Q: What is the starting design, and how does it sit on its target?

A: It is a nanobody against a LexA family protein from an unclassified Polynucleobacter.

Target: MTNTLNPDFSSHIFEQHFDIDGFLIANKAATYFFRVGSNAMAQAGINSGDRLVVDRSIKAKNRDTVVAVHEGQFLVRRLHVSNGRVELAAESEGYPLISLDSDEQLDIWGVVVGLVRKL

Starting nanobody: QVQLVESGGGSVQAGGSLRLSCAASGQTSSLRAFGWFRQAPGKEREGVAALYRNEDSTYYADSVKGRFTVSLDNAKNTVYLQMNSLKPEDTALYYCAAVPVTNIDPGSPDYYAYWGQGTQVTVSA

Nothing is measured in a lab: the structures and the effect of each change are computed predictions. Numbering is sequential along each chain, with no antibody scheme.

The nanobody's CDR3 loop makes most of the contacts, lying along the target's Lys59 to Asn62 and Leu106 to Ile108, with Val101 nestled against target Val86, Leu106 and Ile108. From CDR2, Tyr52 and Glu55 meet target Lys59, while Arg32 in CDR1 hydrogen-bonds to target Gln105. Each step changes one nanobody residue in the parent, the best design so far.

Q: What does Ile104Phe, in CDR3, do?

A: Predicted affinity is lower. The isoleucine rests against target Ala60, and with phenylalanine the model finds no reliable binding pose. The ring is also hydrophobic, so its bulk or shape may be the difficulty.

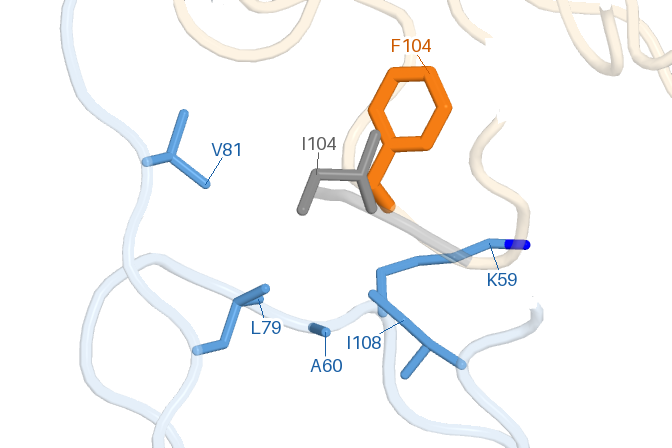
Ile104Phe near target Lys59, Ala60, Val81 and Ile108, with the old side chain gray, the new one orange and target residues blue. Here and below, any dashes link polar atoms that lie close in one sampled model; the text goes by what most predictions agree on, which may be fewer bonds.

Q: And Asp110Gln, further along that loop?

A: Computed binding is about the same, so the parent stays. The aspartate's backbone hydrogen-bonds to the backbones of target Asn83 and Gly84, and glutamine retains the Asn83 bond. Main-chain contacts need no particular side chain, which may explain the tolerance.

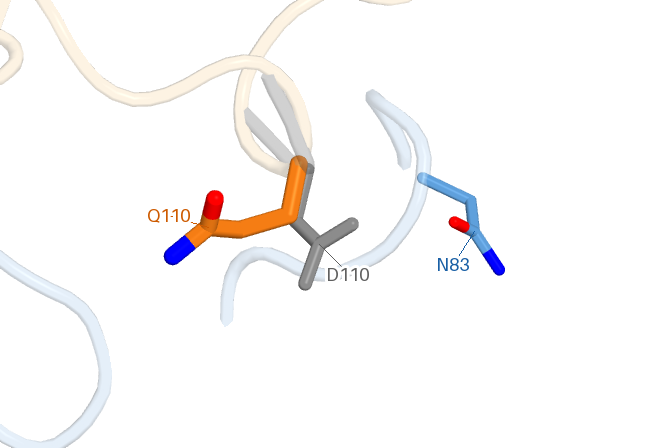
Asp110Gln beside target Asn83.

Q: What about Asp105Glu, also in CDR3?

A: Predicted affinity is higher, and this becomes the parent. Both residues form a backbone hydrogen bond with target Ala60 and lean on target Lys61. The longer acid might sit better beside that positive lysine, but the unchanged contacts do not explain the gain.

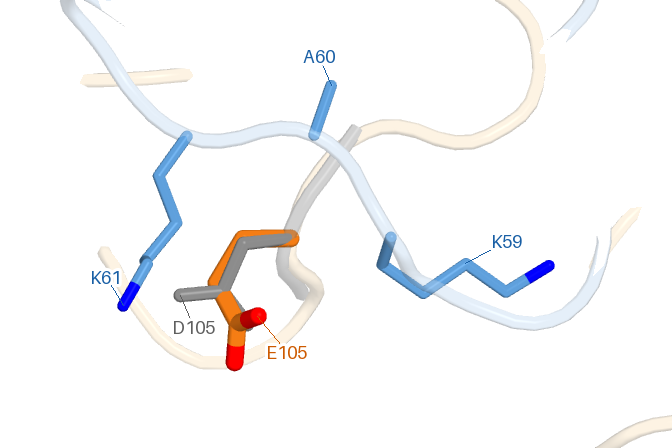
Asp105Glu with target Lys59, Ala60 and Lys61.

Q: How does Tyr52Phe fare in CDR2?

A: It is about as likely to bind, by the model, and is not kept. Either ring lies against target Lys59, suggesting that the tyrosine's hydroxyl adds little.

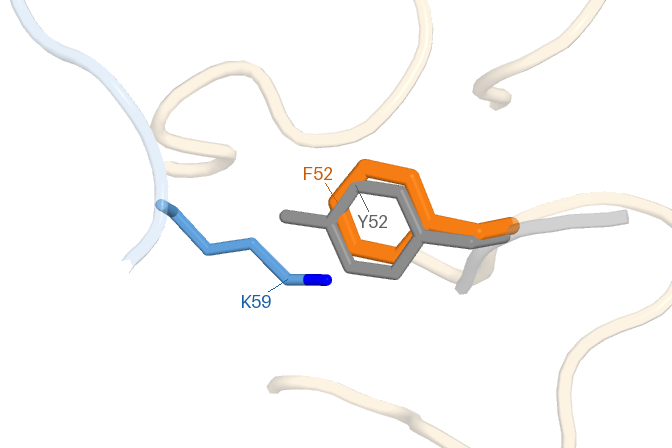
Tyr52Phe next to target Lys59.

Q: What happens with Tyr111Glu, in CDR3?

A: Computed binding goes down sharply. The tyrosine lies against target Lys61, Asn62 and Val81 and hydrogen-bonds to the backbone of Asn62. Glutamate yields no trustworthy pose, perhaps because a charge cannot replace the ring's broad packing surface, even near a lysine.

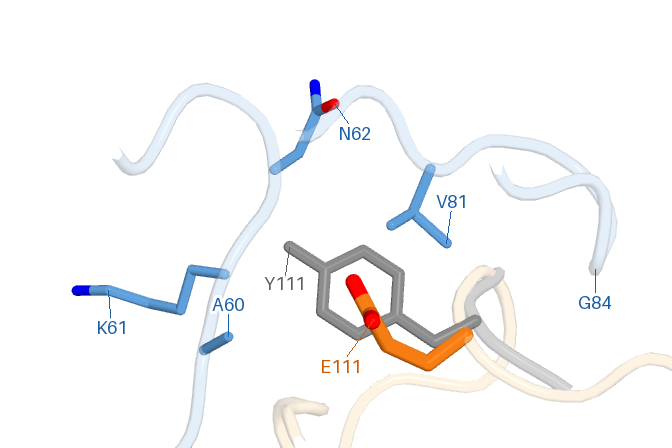
Tyr111Glu overlaid on the parent's pose, near target Lys61, Asn62 and Val81.

Q: And Thr102Ser, in the same loop?

A: The design is more likely to bind, by the model, and becomes the parent. Serine preserves the hydrogen bonds to the backbones of target Leu106 and Ile108 but gives up threonine's packing on target Asp107. That aspartate now forms a salt bridge with the nanobody's Arg32, and nanobody Asp110 gains a hydrogen bond to target Ser82. Removing the methyl group may make room for the arginine.

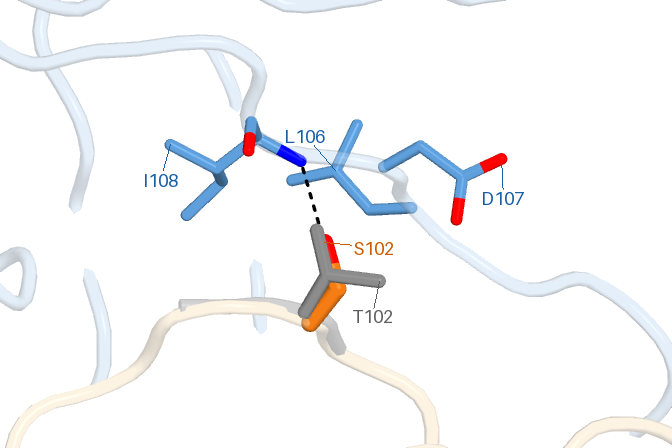
Thr102Ser alongside target Leu106, Asp107 and Ile108.

Q: What does Tyr111Lys do?

A: Predicted affinity is much lower. The tyrosine's contacts with target Lys61, Asn62 and Val81 give way to an uncertain pose. Since both charges fare badly here, losing the ring seems a likelier cause than the sign of the charge.

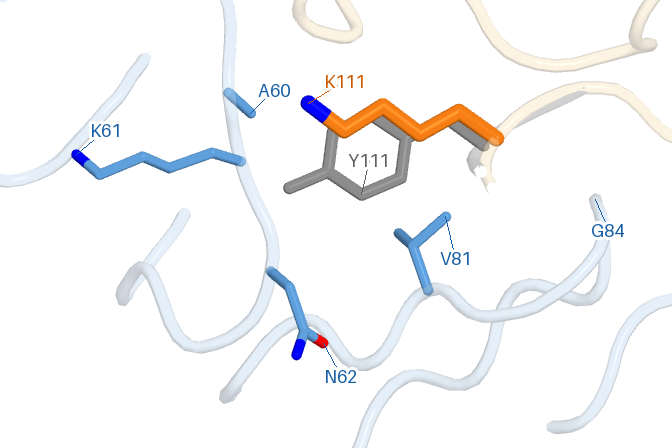
Tyr111Lys with target Lys61, Asn62 and Val81.

Q: What about Ser30Asp, in CDR1?

A: Computed binding goes down steeply. The serine only grazes target Asp103, Glu104 and Gln105, yet aspartate leaves the model unable to place the nanobody with confidence. Repulsion from that acidic loop is a plausible reason.

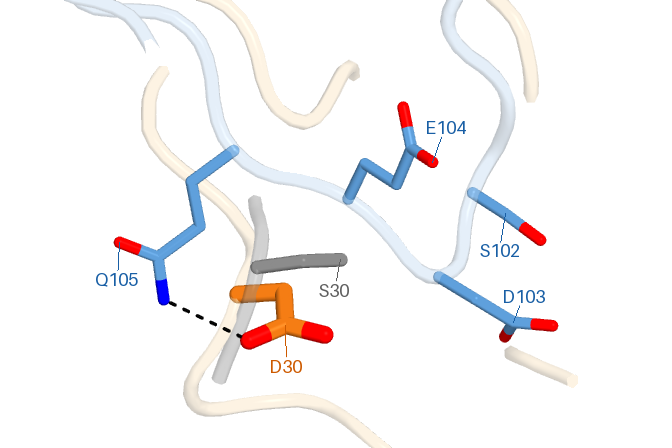
Ser30Asp near target Asp103, Glu104 and Gln105.

Q: How does Asn103Leu, in CDR3, turn out?

A: It is far less likely to bind, by the model. The asparagine hydrogen-bonds to target Lys59 and the backbone of Ile58, pairs backbone to backbone with Ala60, and touches Ile108. Leucine is similar in size, but its side chain cannot hydrogen-bond, which may be why no dependable pose emerges.

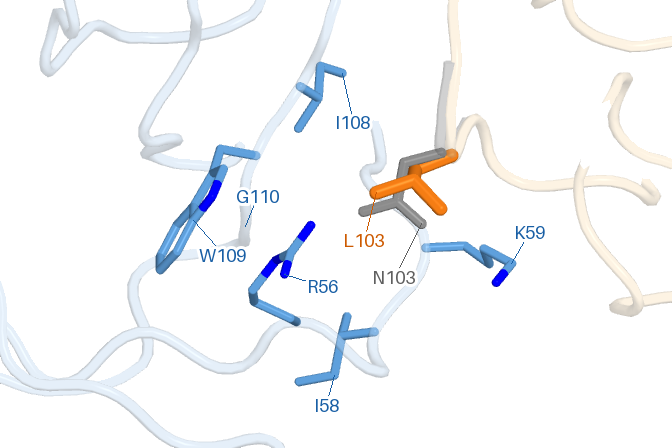
Asn103Leu among target Ile58, Lys59 and Ile108.

Q: And its neighbor, Ile104Asp?

A: Predicted affinity is far lower. Isoleucine's nonpolar contact with target Ala60 is replaced by no clear binding arrangement. Taken with the phenylalanine result, this suggests that the position suits a medium-sized aliphatic side chain.

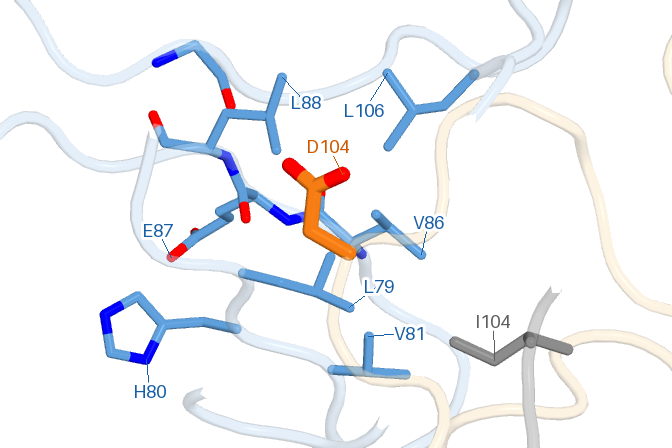
Ile104Asp overlaid on the parent's pose, with target Leu79, Val81, Val86 and Leu106.

Q: What does Tyr111Glu do now that the parent carries Ser102?

A: Computed binding again goes down a long way. The tyrosine still covers target Lys61, Asn62 and Val81 in this parent, and glutamate again leaves the pose unresolved.

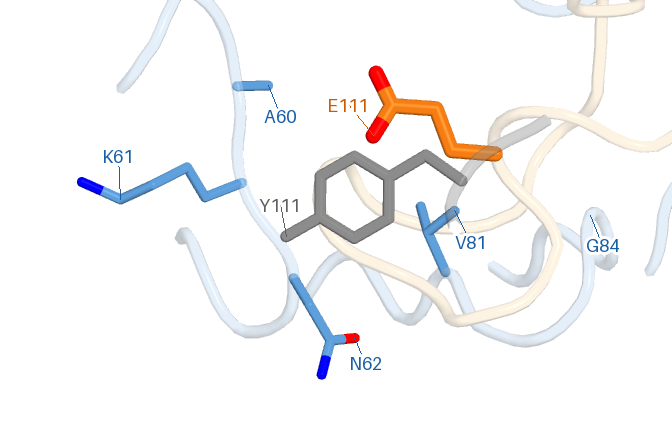
Tyr111Glu overlaid on the parent's pose, beside target Lys61, Asn62 and Val81.

Q: What about Asn103Lys?

A: Predicted affinity is much lower, and no convincing pose remains. Lysine can donate hydrogen bonds, but it is longer than asparagine and would bring a positive charge toward target Lys59. Like leucine, it probably cannot reproduce the compact amide's bonding.

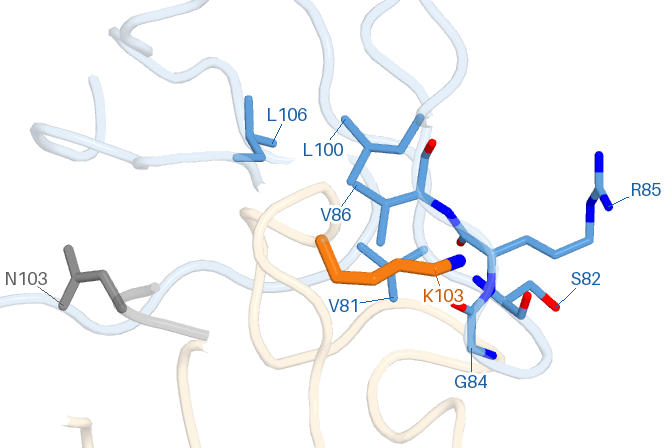
Asn103Lys overlaid on the parent's pose, with target Val81, Val86, Leu100 and Leu106.

Q: How does Arg32Ile fare in CDR1?

A: The variant is much less likely to bind, by the model. Arginine lies against target Gln105 and forms the salt bridge with target Asp107. Isoleucine has neither the reach nor the charge for that bridge, a likely reason the pose becomes uncertain.

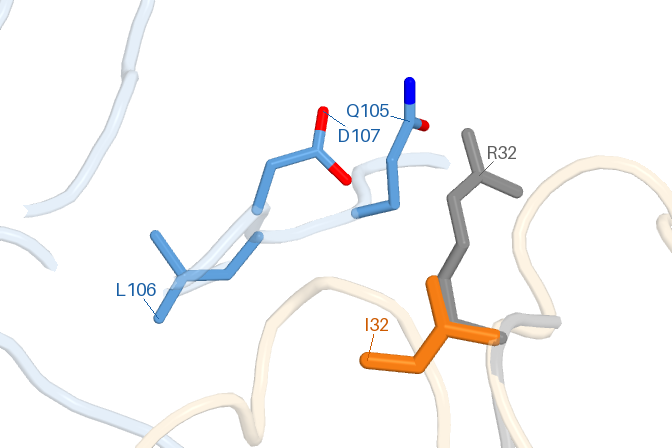
Arg32Ile overlaid on the parent's pose, near target Gln105, Leu106 and Asp107.

Q: And Ala113Arg, toward the end of CDR3?

A: Computed binding goes up substantially, making this the new parent. Alanine touches target Gly84, whereas arginine reaches target Leu100, which the nanobody's Pro100 and Val101 now contact too. Nanobody Arg32 trades packing on target Gln105 for a hydrogen bond to it. Meanwhile, nanobody Ile104 loses its contact with target Ala60, and Asp110 its bond to target Ser82. The gain plausibly comes from covering the hydrophobic leucine, helped by the arginine's long nonpolar stem.

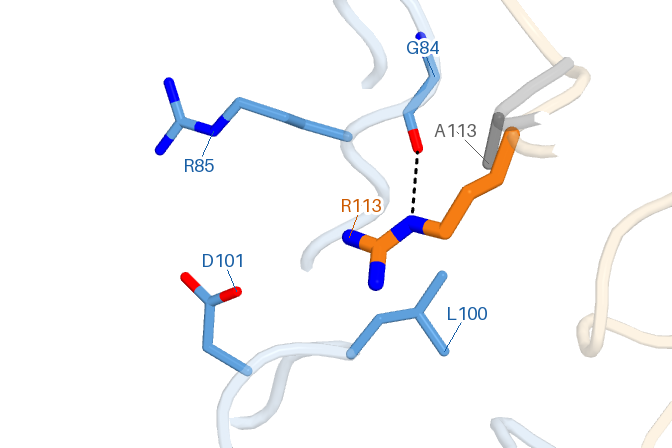
Ala113Arg with target Gly84, Arg85, Leu100 and Asp101.

Q: What happens with Pro106Phe, in CDR3?

A: Predicted affinity is far lower. Proline sits against target Lys59, but phenylalanine makes no consistent contact with the target. Nanobody Pro100 and Val101 lose target Leu100, and Asn103 loses its packing on target Ile108. New packing by nanobody Arg32, Tyr59 and Asp110 does not compensate. Proline's rigidity may hold the loop in shape.

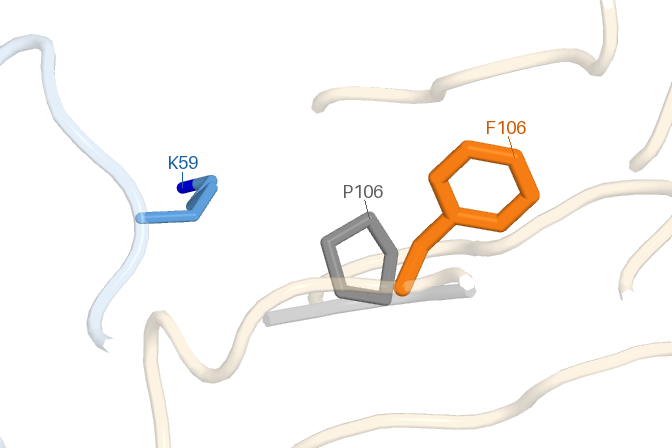
Pro106Phe near target Lys59.

Q: What does Tyr52Phe do with Arg113 in place?

A: Computed binding is essentially unchanged, and the parent stays. The ring still rests on target Lys59. A salt bridge appears between nanobody Arg113 and target Asp101, without a clear overall benefit.

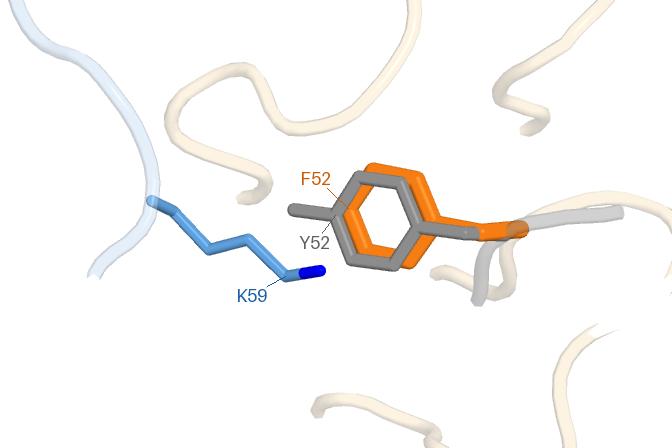
Tyr52Phe beside target Lys59.

Q: And Tyr111Lys in this parent?

A: It is again far less likely to bind, by the model. Tyrosine here lies on target Lys61 and Val81 and bonds to the backbone of Asn62, while lysine gives no settled pose. The added contacts around target Leu100 apparently cannot make up for the ring.

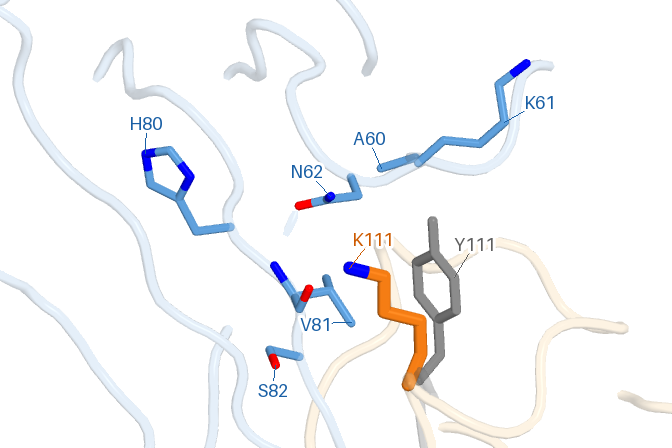
Tyr111Lys overlaid on the parent's pose, with target Lys61, Asn62 and Val81.

Q: Which design is best overall?

A: The one carrying Asp105Glu, Thr102Ser and Ala113Arg. Its predicted affinity is much higher than the starting design's, and its interface is modelled with confidence.

Final nanobody: QVQLVESGGGSVQAGGSLRLSCAASGQTSSLRAFGWFRQAPGKEREGVAALYRNEDSTYYADSVKGRFTVSLDNAKNTVYLQMNSLKPEDTALYYCAAVPVSNIEPGSPDYYRYWGQGTQVTVSA

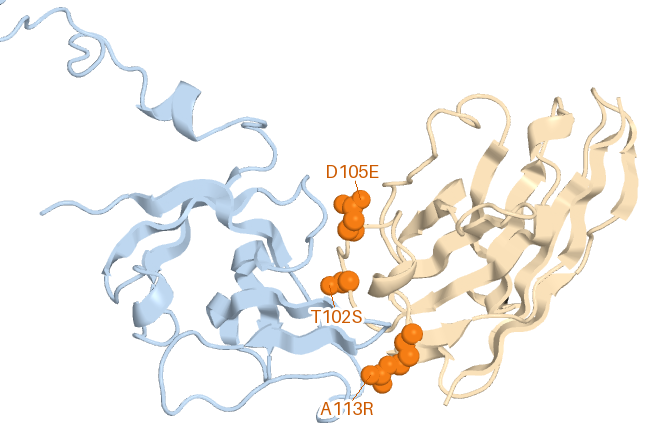
The whole final complex, with the target pale blue, the nanobody pale orange and the side chains that differ from the start as orange spheres.

Q: What does this target want from a binder?

A: The predictions favor a CDR3 that hydrogen-bonds to the target's backbone at Ala60, Leu106 and Ile108 while covering the hydrophobic Val86, Leu100, Leu106 and Ile108. On the nanobody, Val101 supplies much of that cover, though it is never varied. Position 102 favors a small serine, 103 the asparagine amide, 104 isoleucine, 105 glutamate over aspartate, and 106 proline. Tyr111 provides a ring against target Lys61 and Val81, Arg113 a long side chain reaching target Leu100, and Arg32 a positive partner for target Asp107. There is latitude at nanobody position 52, where either tyrosine or phenylalanine serves, and at 110, which accepts glutamine.

The predictions disfavor an acid at nanobody position 30, facing the target's acidic loop, and either charge in place of Tyr111. They also argue against leucine or lysine at 103, aspartate at 104, phenylalanine at 104 or 106, and giving up Arg32 for a short hydrophobic side chain.